The target is the protein required for attachment to host cells, from Burkholderiaceae.

Target sequence: MVEVTWLVVADGGRARVFRMPGLTLDLQEVEVLVNDEYTGTVLTEKDREKFAKRVATYLDEGRLHQLYNRLRLAMESKFLGMVRSNLSEEARRMIFEQISEDLLPLSTQEIQARLRK

Starting minibinder sequence: MRSRLLRALLRFRDDPSPRTAAEVKALARSDEGRAFLKRRLGKKNYKRVMRFLAKGDAEGLAAFLARVFGFSDENRERARRALREVLREEARQ

In silico complex, binder last:
Amino acid sequence: MVEVTWLVVADGGRARVFRMPGLTLDLQEVEVLVNDEYTGTVLTEKDREKFAKRVATYLDEGRLHQLYNRLRLAMESKFLGMVRSNLSEEARRMIFEQISEDLLPLSTQEIQARLRK
Amino acid sequence: MRSRLLRALLRFRDDPSPRTAAEVKALARSDEGRAFLKRRLGKKNYKRVMRFLAKGDAEGLAAFLARVFGFSDENRERARRALREVLREEARQ
């Protein structure tokens, strides 16, 4: 089986999804999701929960279509918990690494460097 | 695969210029680009982007794209200037 990893870098307002081929860690940005309430105002907890469900649904659909078989999540711990709790068990089993940190301020190259160590 | 608009947005993020800005503008108005924006940004943000385009609001559009796609500090300013030019030129034509 060919390993295809998705990396999700997110907070309550937006998510960036990358495809990571093999050991090279060259990130290909393949998707962006934005919270509907992301208007420059403060997001409520309910807004963040709705977005976590949307992110989880997107990841569940990707698994069902076999677009990835390994999942890496990078987001602060509270939002990470919301996303995990809304994932199907099958998608949750694909998670091989969780990074409890908001990496959204980083460029793609900075994220790549961080994942190499 | 990746949509044409996403590829254009990433090129604009990484090399903001009137040419890459014009490509984003054109693809955002296409049927495929509108579908991408609706599906990925949601209905409210789609309408916001389309309103920025319709009103020629270069500052609003640049700020939104920079925040969503993670533009570098240097490229945020370049993106603003490029969108000002591209949206102003269309208004003159």

Every structure and every judgment about binding here comes from computation, not from experiment.

## Variant 1: R67W

The first replacement, R67W, is in the binder's helix 5. Arg67 rests against the target's Tyr38 and hydrogen-bonds to it, while its backbone bonds to target Arg14. R67W is predicted to leave the binder holding the target more tightly.

Trp67 gives up the hydrogen bond to Tyr38 but keeps the backbone bond, and it lies against target Gly13, Arg14, Val34 and Tyr38. Elsewhere, binder Lys44 stops packing against target Glu37. The broad indole ring likely covers this patch better than a flexible arginine. This variant becomes the working design.

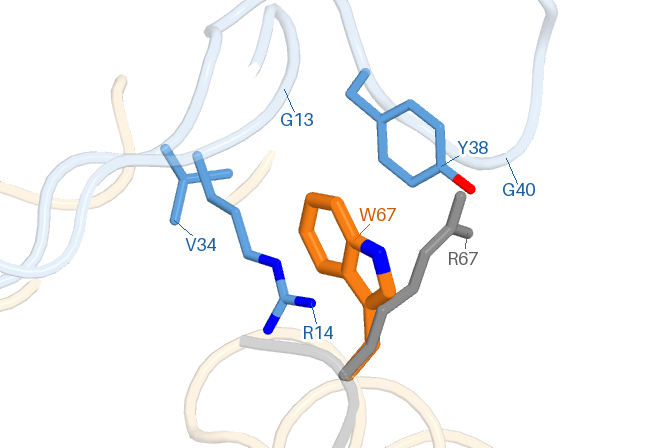
R67W, with the old side chain in gray, the new one in orange, and target Gly13, Arg14, Val34 and Tyr38 in blue. Throughout, dashed lines are the polar contacts of just the one model drawn; only those that persist from model to model count as bonds in the text.

## Variant 2: R48Q

Binder Arg48, in helix 4, leans on target Thr39, and R48Q makes it shorter and neutral. The R48Q mutant should bind the target about as well as the working design does.

Gln48 makes no lasting contact with the target, which suggests that touching Thr39 contributes little. The working design keeps Arg48.

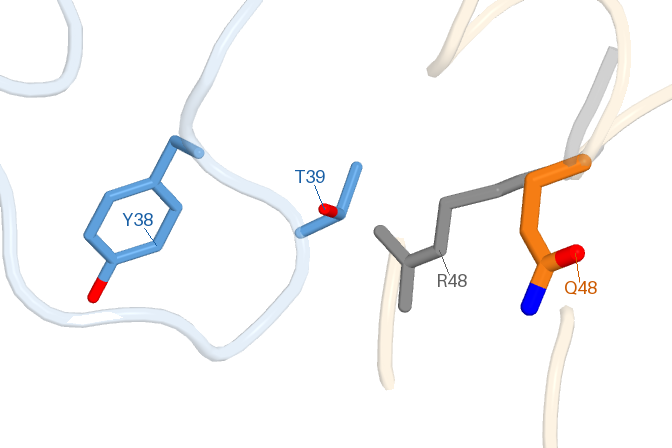
R48Q beside target Tyr38 and Thr39.

## Variant 3: R40E

R40E reverses a charge in the binder's helix 3. Arg40 lies against target Glu31 and Val32, forms a salt bridge with Glu31, and hydrogen-bonds through its backbone to target Val34 and Arg54. When R40E is introduced into the working design, predicted binding is greatly weakened.

The binder can no longer be placed reliably on the target. A likely cause is that glutamate turns the attraction to Glu31 into repulsion. Arg40 stays.

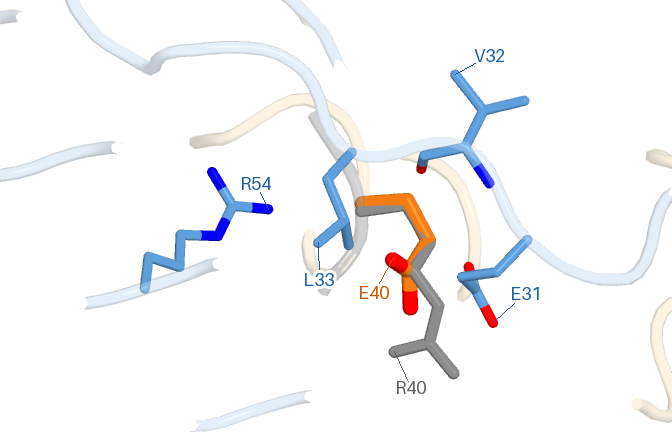
R40E with target Glu31, Val32, Leu33 and Arg54.

## Variant 4: R48W

R48W puts a large aromatic ring where binder Arg48 meets target Thr39. Carrying R48W, the binder is predicted to form a weaker interaction than the working design does.

The modelled arrangement is too uncertain to show new contacts. Since glutamine is tolerated here, tryptophan's bulk is a more plausible problem than the missing charge. The replacement is dropped.

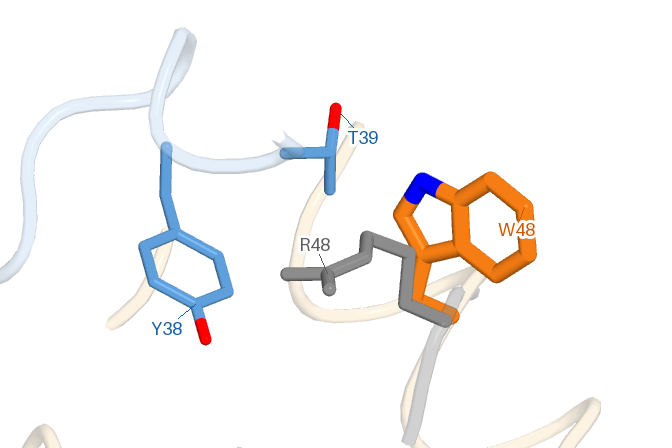
R48W near target Tyr38 and Thr39.

## Variant 5: G42W

Gly42, in a binder loop, only grazes target Asp36 and Arg54, and G42W gives it a bulky side chain. G42W is expected to leave the binder attached less tightly.

No dependable bound structure emerges. The loop may need glycine's backbone freedom, or it may lack room for an indole. Gly42 is retained.

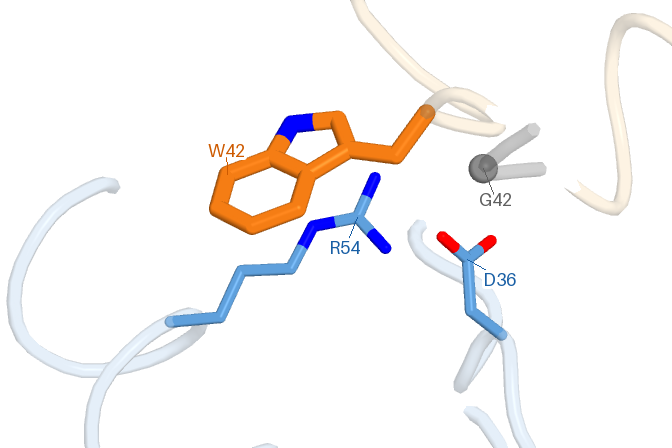
G42W with target Asp36 and Arg54.

## Variant 6: L41Y

L41Y replaces binder Leu41, in helix 3, which sits against target Val34. The L41Y mutant should bind the target far less avidly than the working design.

The prediction does not settle on a binding geometry. One possibility is that tyrosine pushes its hydroxyl into a nonpolar space, where it sheds water without finding a hydrogen-bond partner. The working design is unchanged.

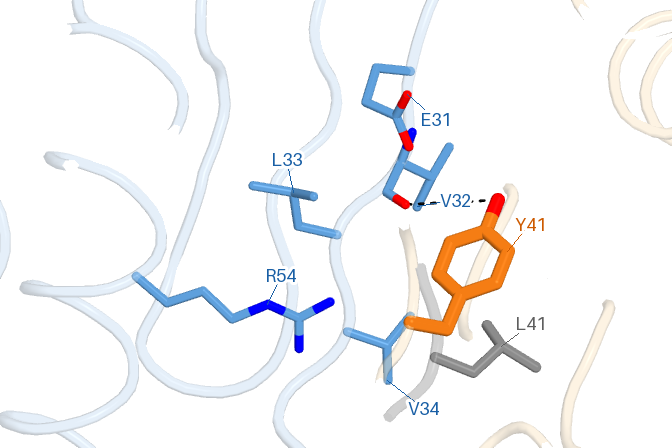
L41Y alongside target Glu31, Val32, Leu33, Val34 and Arg54.

## Variant 7: K44R

Binder Lys44, in helix 4, touches target Asp36 and forms a salt bridge with target Glu37. When K44R is introduced into the working design, computed binding is essentially unchanged.

Arg44 keeps these contacts and adds a backbone hydrogen bond to Asp36. Either positive side chain seems to suit this acidic loop, and an extra modelled bond need not bring a gain. Lys44 remains.

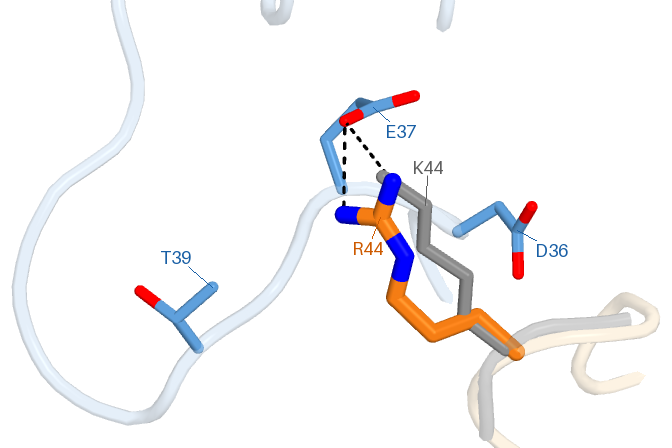
K44R next to target Asp36, Glu37 and Thr39.

## Variant 8: V68W

V68W enlarges binder Val68, in helix 5, which contacts target Val34 and makes a backbone hydrogen bond to target Arg14. With V68W, the binder's expected interaction with the target is weaker than that of the working design.

Where this variant sits on the target is unclear. A site that accommodates compact valine may be too cramped for tryptophan, especially beside binder Trp67. Val68 is kept.

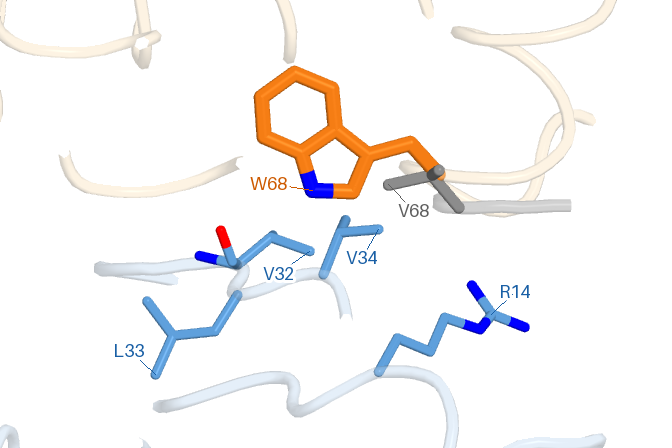
V68W with target Arg14, Val32, Leu33 and Val34.

## Variant 9: L6Q

In the binder's helix 1, Leu6 rests on target Val30, and L6Q exchanges it for a polar amide. As modelled, L6Q leaves the binder gripping the target much less tightly.

The complex is too poorly defined to assign contacts. Glutamine presumably cannot reproduce leucine's nonpolar fit against the target strand. Leu6 stays.

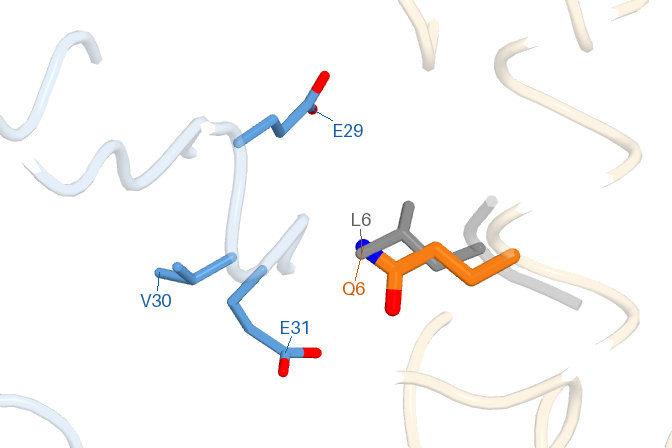
L6Q beside target Glu29, Val30 and Glu31.

## Variant 10: W67F

W67F shrinks the ring of binder Trp67, which covers target Gly13, Arg14, Val34 and Tyr38 and bonds to Arg14 through its backbone. The W67F mutant should bind far less avidly than the working design.

No trustworthy placement is found for it. Being aromatic is apparently not enough here, and the indole's size and shape may be what spans the patch. Trp67 is carried forward.

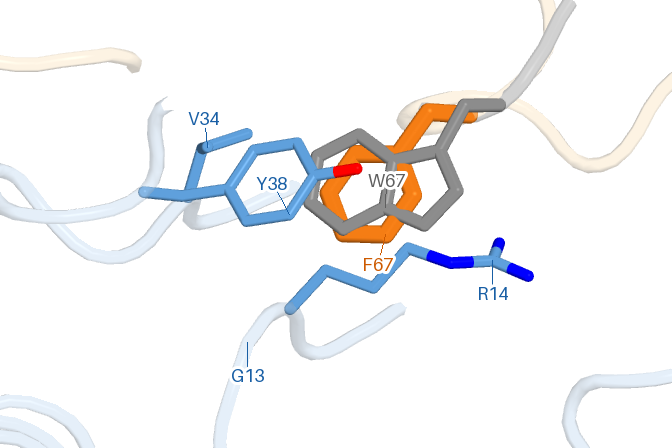
W67F among target Gly13, Arg14, Val34 and Tyr38.

## Variant 11: L41F

L41F places a phenyl ring where binder Leu41 touches target Val34. When L41F enters the working design, predicted binding is greatly improved.

Phe41 reaches target Val32 as well as Val34. Binder Arg40 gains contact with target Tyr58, while binder Val68 loses its backbone bond to target Arg14. The ring likely fills the space over the valines more completely than leucine, and the contrast with tyrosine points to the hydroxyl as that variant's liability. The working design now carries R67W and L41F.

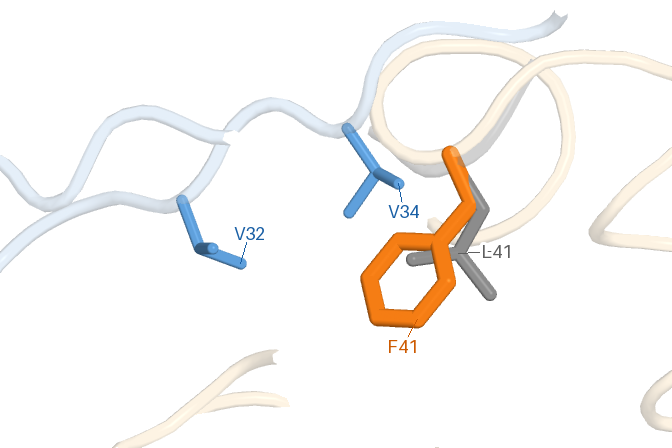
L41F with target Val32 and Val34.

## Variant 12: F36Y

Binder Phe36, in helix 3, only brushes target Glu31 and Val32, and F36Y adds a hydroxyl to it. Carrying F36Y, the binder forms a modelled interaction that is stronger than that of the working design.

Tyr36 lies against Glu31 and hydrogen-bonds to it. Binder Leu6 loses its packing with target Val30, and binder Arg39 its backbone bond to target Arg54. This hydroxyl has a carboxylate partner, which plausibly outweighs those losses. F36Y joins the working design.

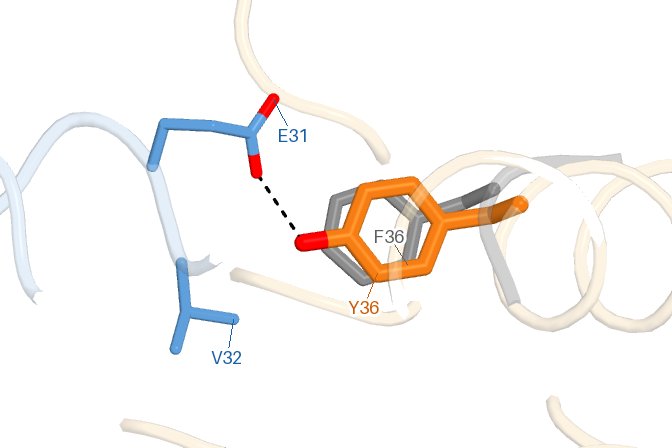
F36Y near target Glu31 and Val32.

## Variant 13: L10K

L10K introduces a positive charge in helix 1, where binder Leu10 lies against target Glu29. L10K is expected to leave the binder holding the target less tightly.

Lys10 still touches Glu29 but hydrogen-bonds to its backbone instead of forming a salt bridge, and binder Arg2 loses its own bond to that backbone. Lysine may merely trade one polar contact for another while sacrificing leucine's nonpolar bulk. Leu10 is retained.

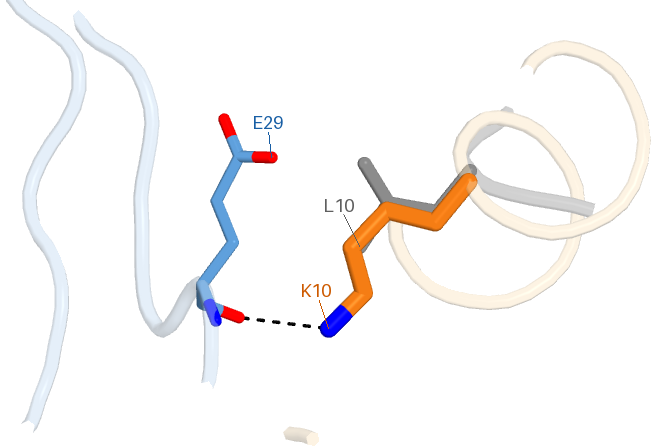
L10K beside target Glu29.

## Variant 14: F41I

F41I substitutes a smaller, branched side chain for binder Phe41, which spans target Val32 and Val34. The F41I mutant should bind much less avidly than the working design.

Ile41 reaches only Val34. Binder Leu6 and Arg48 regain contact with target Val30 and Thr39, respectively, without making up the difference. As with leucine, the shortfall suggests that covering Val32 matters. Phe41 stays.

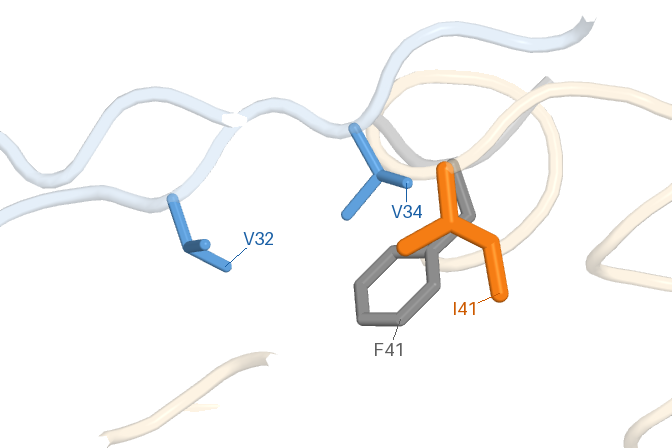
F41I with target Val32 and Val34.

## Variant 15: F64W

F64W enlarges binder Phe64, a helix 5 residue with no persistent target contact. When F64W is introduced, binding is predicted to weaken sharply.

Trp64 just skims target Val34, and binder Val68 recovers its backbone bond to target Arg14. However, binder Phe41 loses contact with target Val32, and binder Trp67 with Val34. The larger ring seems to nudge these useful neighbours out of position. Phe64 is kept.

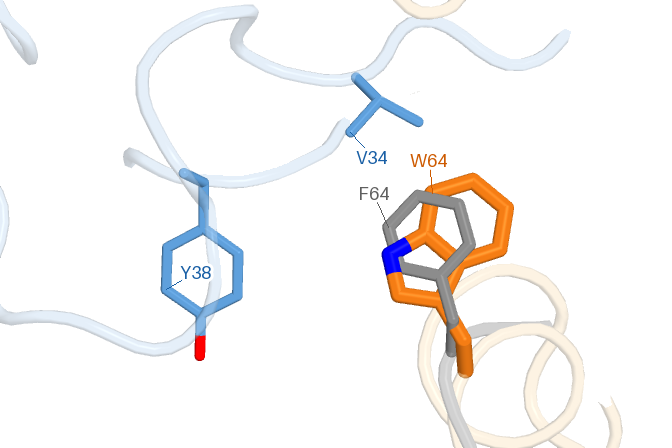
F64W near target Val34 and Tyr38.

## Variant 16: K44R

K44R returns, now alongside Phe41 and Tyr36 in the binder. Here Lys44 touches target Asp36, bonds to it through the binder backbone, and pairs with target Glu37. Carrying K44R, the binder forms a predicted interaction that roughly matches that of the working design.

Arg44 preserves the backbone bond and salt bridge but no longer packs against Asp36. Again, charge appears to matter more than shape. Lys44 remains.

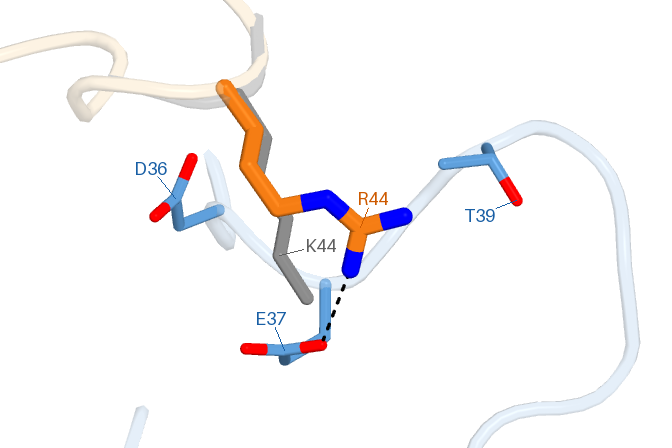
K44R with target Asp36, Glu37 and Thr39.

## Variant 17: L6I

Binder Leu6 now rests against target Glu31, and L6I moves its branch point closer to the backbone. L6I is predicted to loosen the binder's hold on the target.

Ile6 makes only glancing contact with target Val30, Glu31 and Val32. Together with the glutamine result, this suggests that leucine's shape counts along with its nonpolar character. The replacement is set aside.

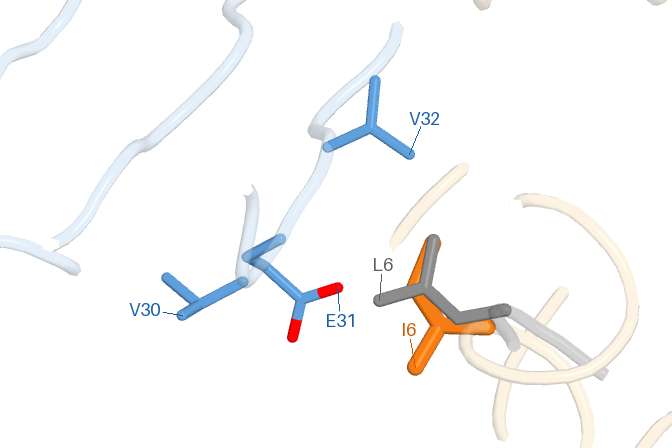
L6I alongside target Val30, Glu31 and Val32.

## Variant 18: R2M

R2M removes a charge from the binder's N-terminal loop, where Arg2 touches target Val30 and hydrogen-bonds to the backbone of target Glu29. The R2M mutant should bind about as well as the working design does.

Met2 loses the bond and scarcely meets either residue. The contacts do not explain the tolerance, though a mobile chain end may contribute little anyway. Arg2 stays.

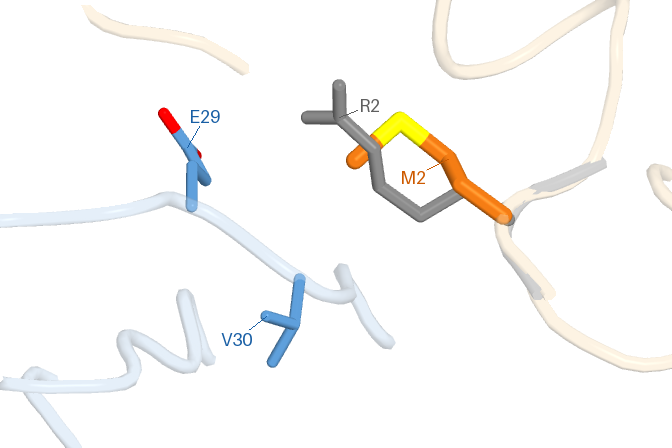
R2M beside target Glu29 and Val30.

## The resulting design

The best design overall combines F36Y, L41F and R67W. It is predicted to bind far better than the starting design, and its interface is modelled with confidence.

Final sequence: MRSRLLRALLRFRDDPSPRTAAEVKALARSDEGRAYLKRRFGKKNYKRVMRFLAKGDAEGLAAFLAWVFGFSDENRERARRALREVLREEARQ

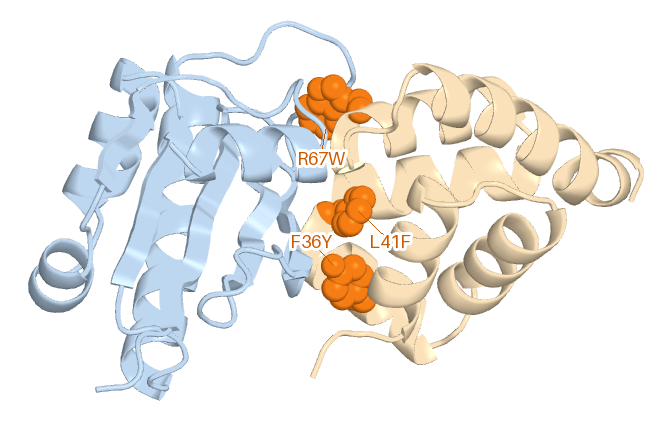
The final complex, with the target in pale blue, the binder in pale orange, and the side chains from F36Y, L41F and R67W as orange spheres.

## What this target wants from a binder

The predictions favor a binder that covers the target strand from Glu29 to Val34 with closely fitted side chains. On the binder, position 41 does best with phenylalanine, a nonpolar ring that reaches target Val32 and Val34. Position 67 does best with tryptophan, spread across target Gly13, Arg14, Val34 and Tyr38. Leucine is preferred at binder positions 6 and 10.

The target's acidic residues call for well-placed polar partners. Target Glu31 takes a hydrogen bond from binder Tyr36 and a salt bridge from binder Arg40, while target Glu37 accepts either lysine or arginine at binder position 44. The binder's charges at positions 2 and 48 appear dispensable.

Within the binder, the predictions disfavor a negative charge at 40, a hydroxyl or a smaller aliphatic side chain at 41, a smaller ring at 67, glutamine or isoleucine at 6, and lysine at 10. They also disfavor tryptophan at 42, 48, 64 and 68, so added bulk seems to pay only where it meets target surface without disturbing its neighbours.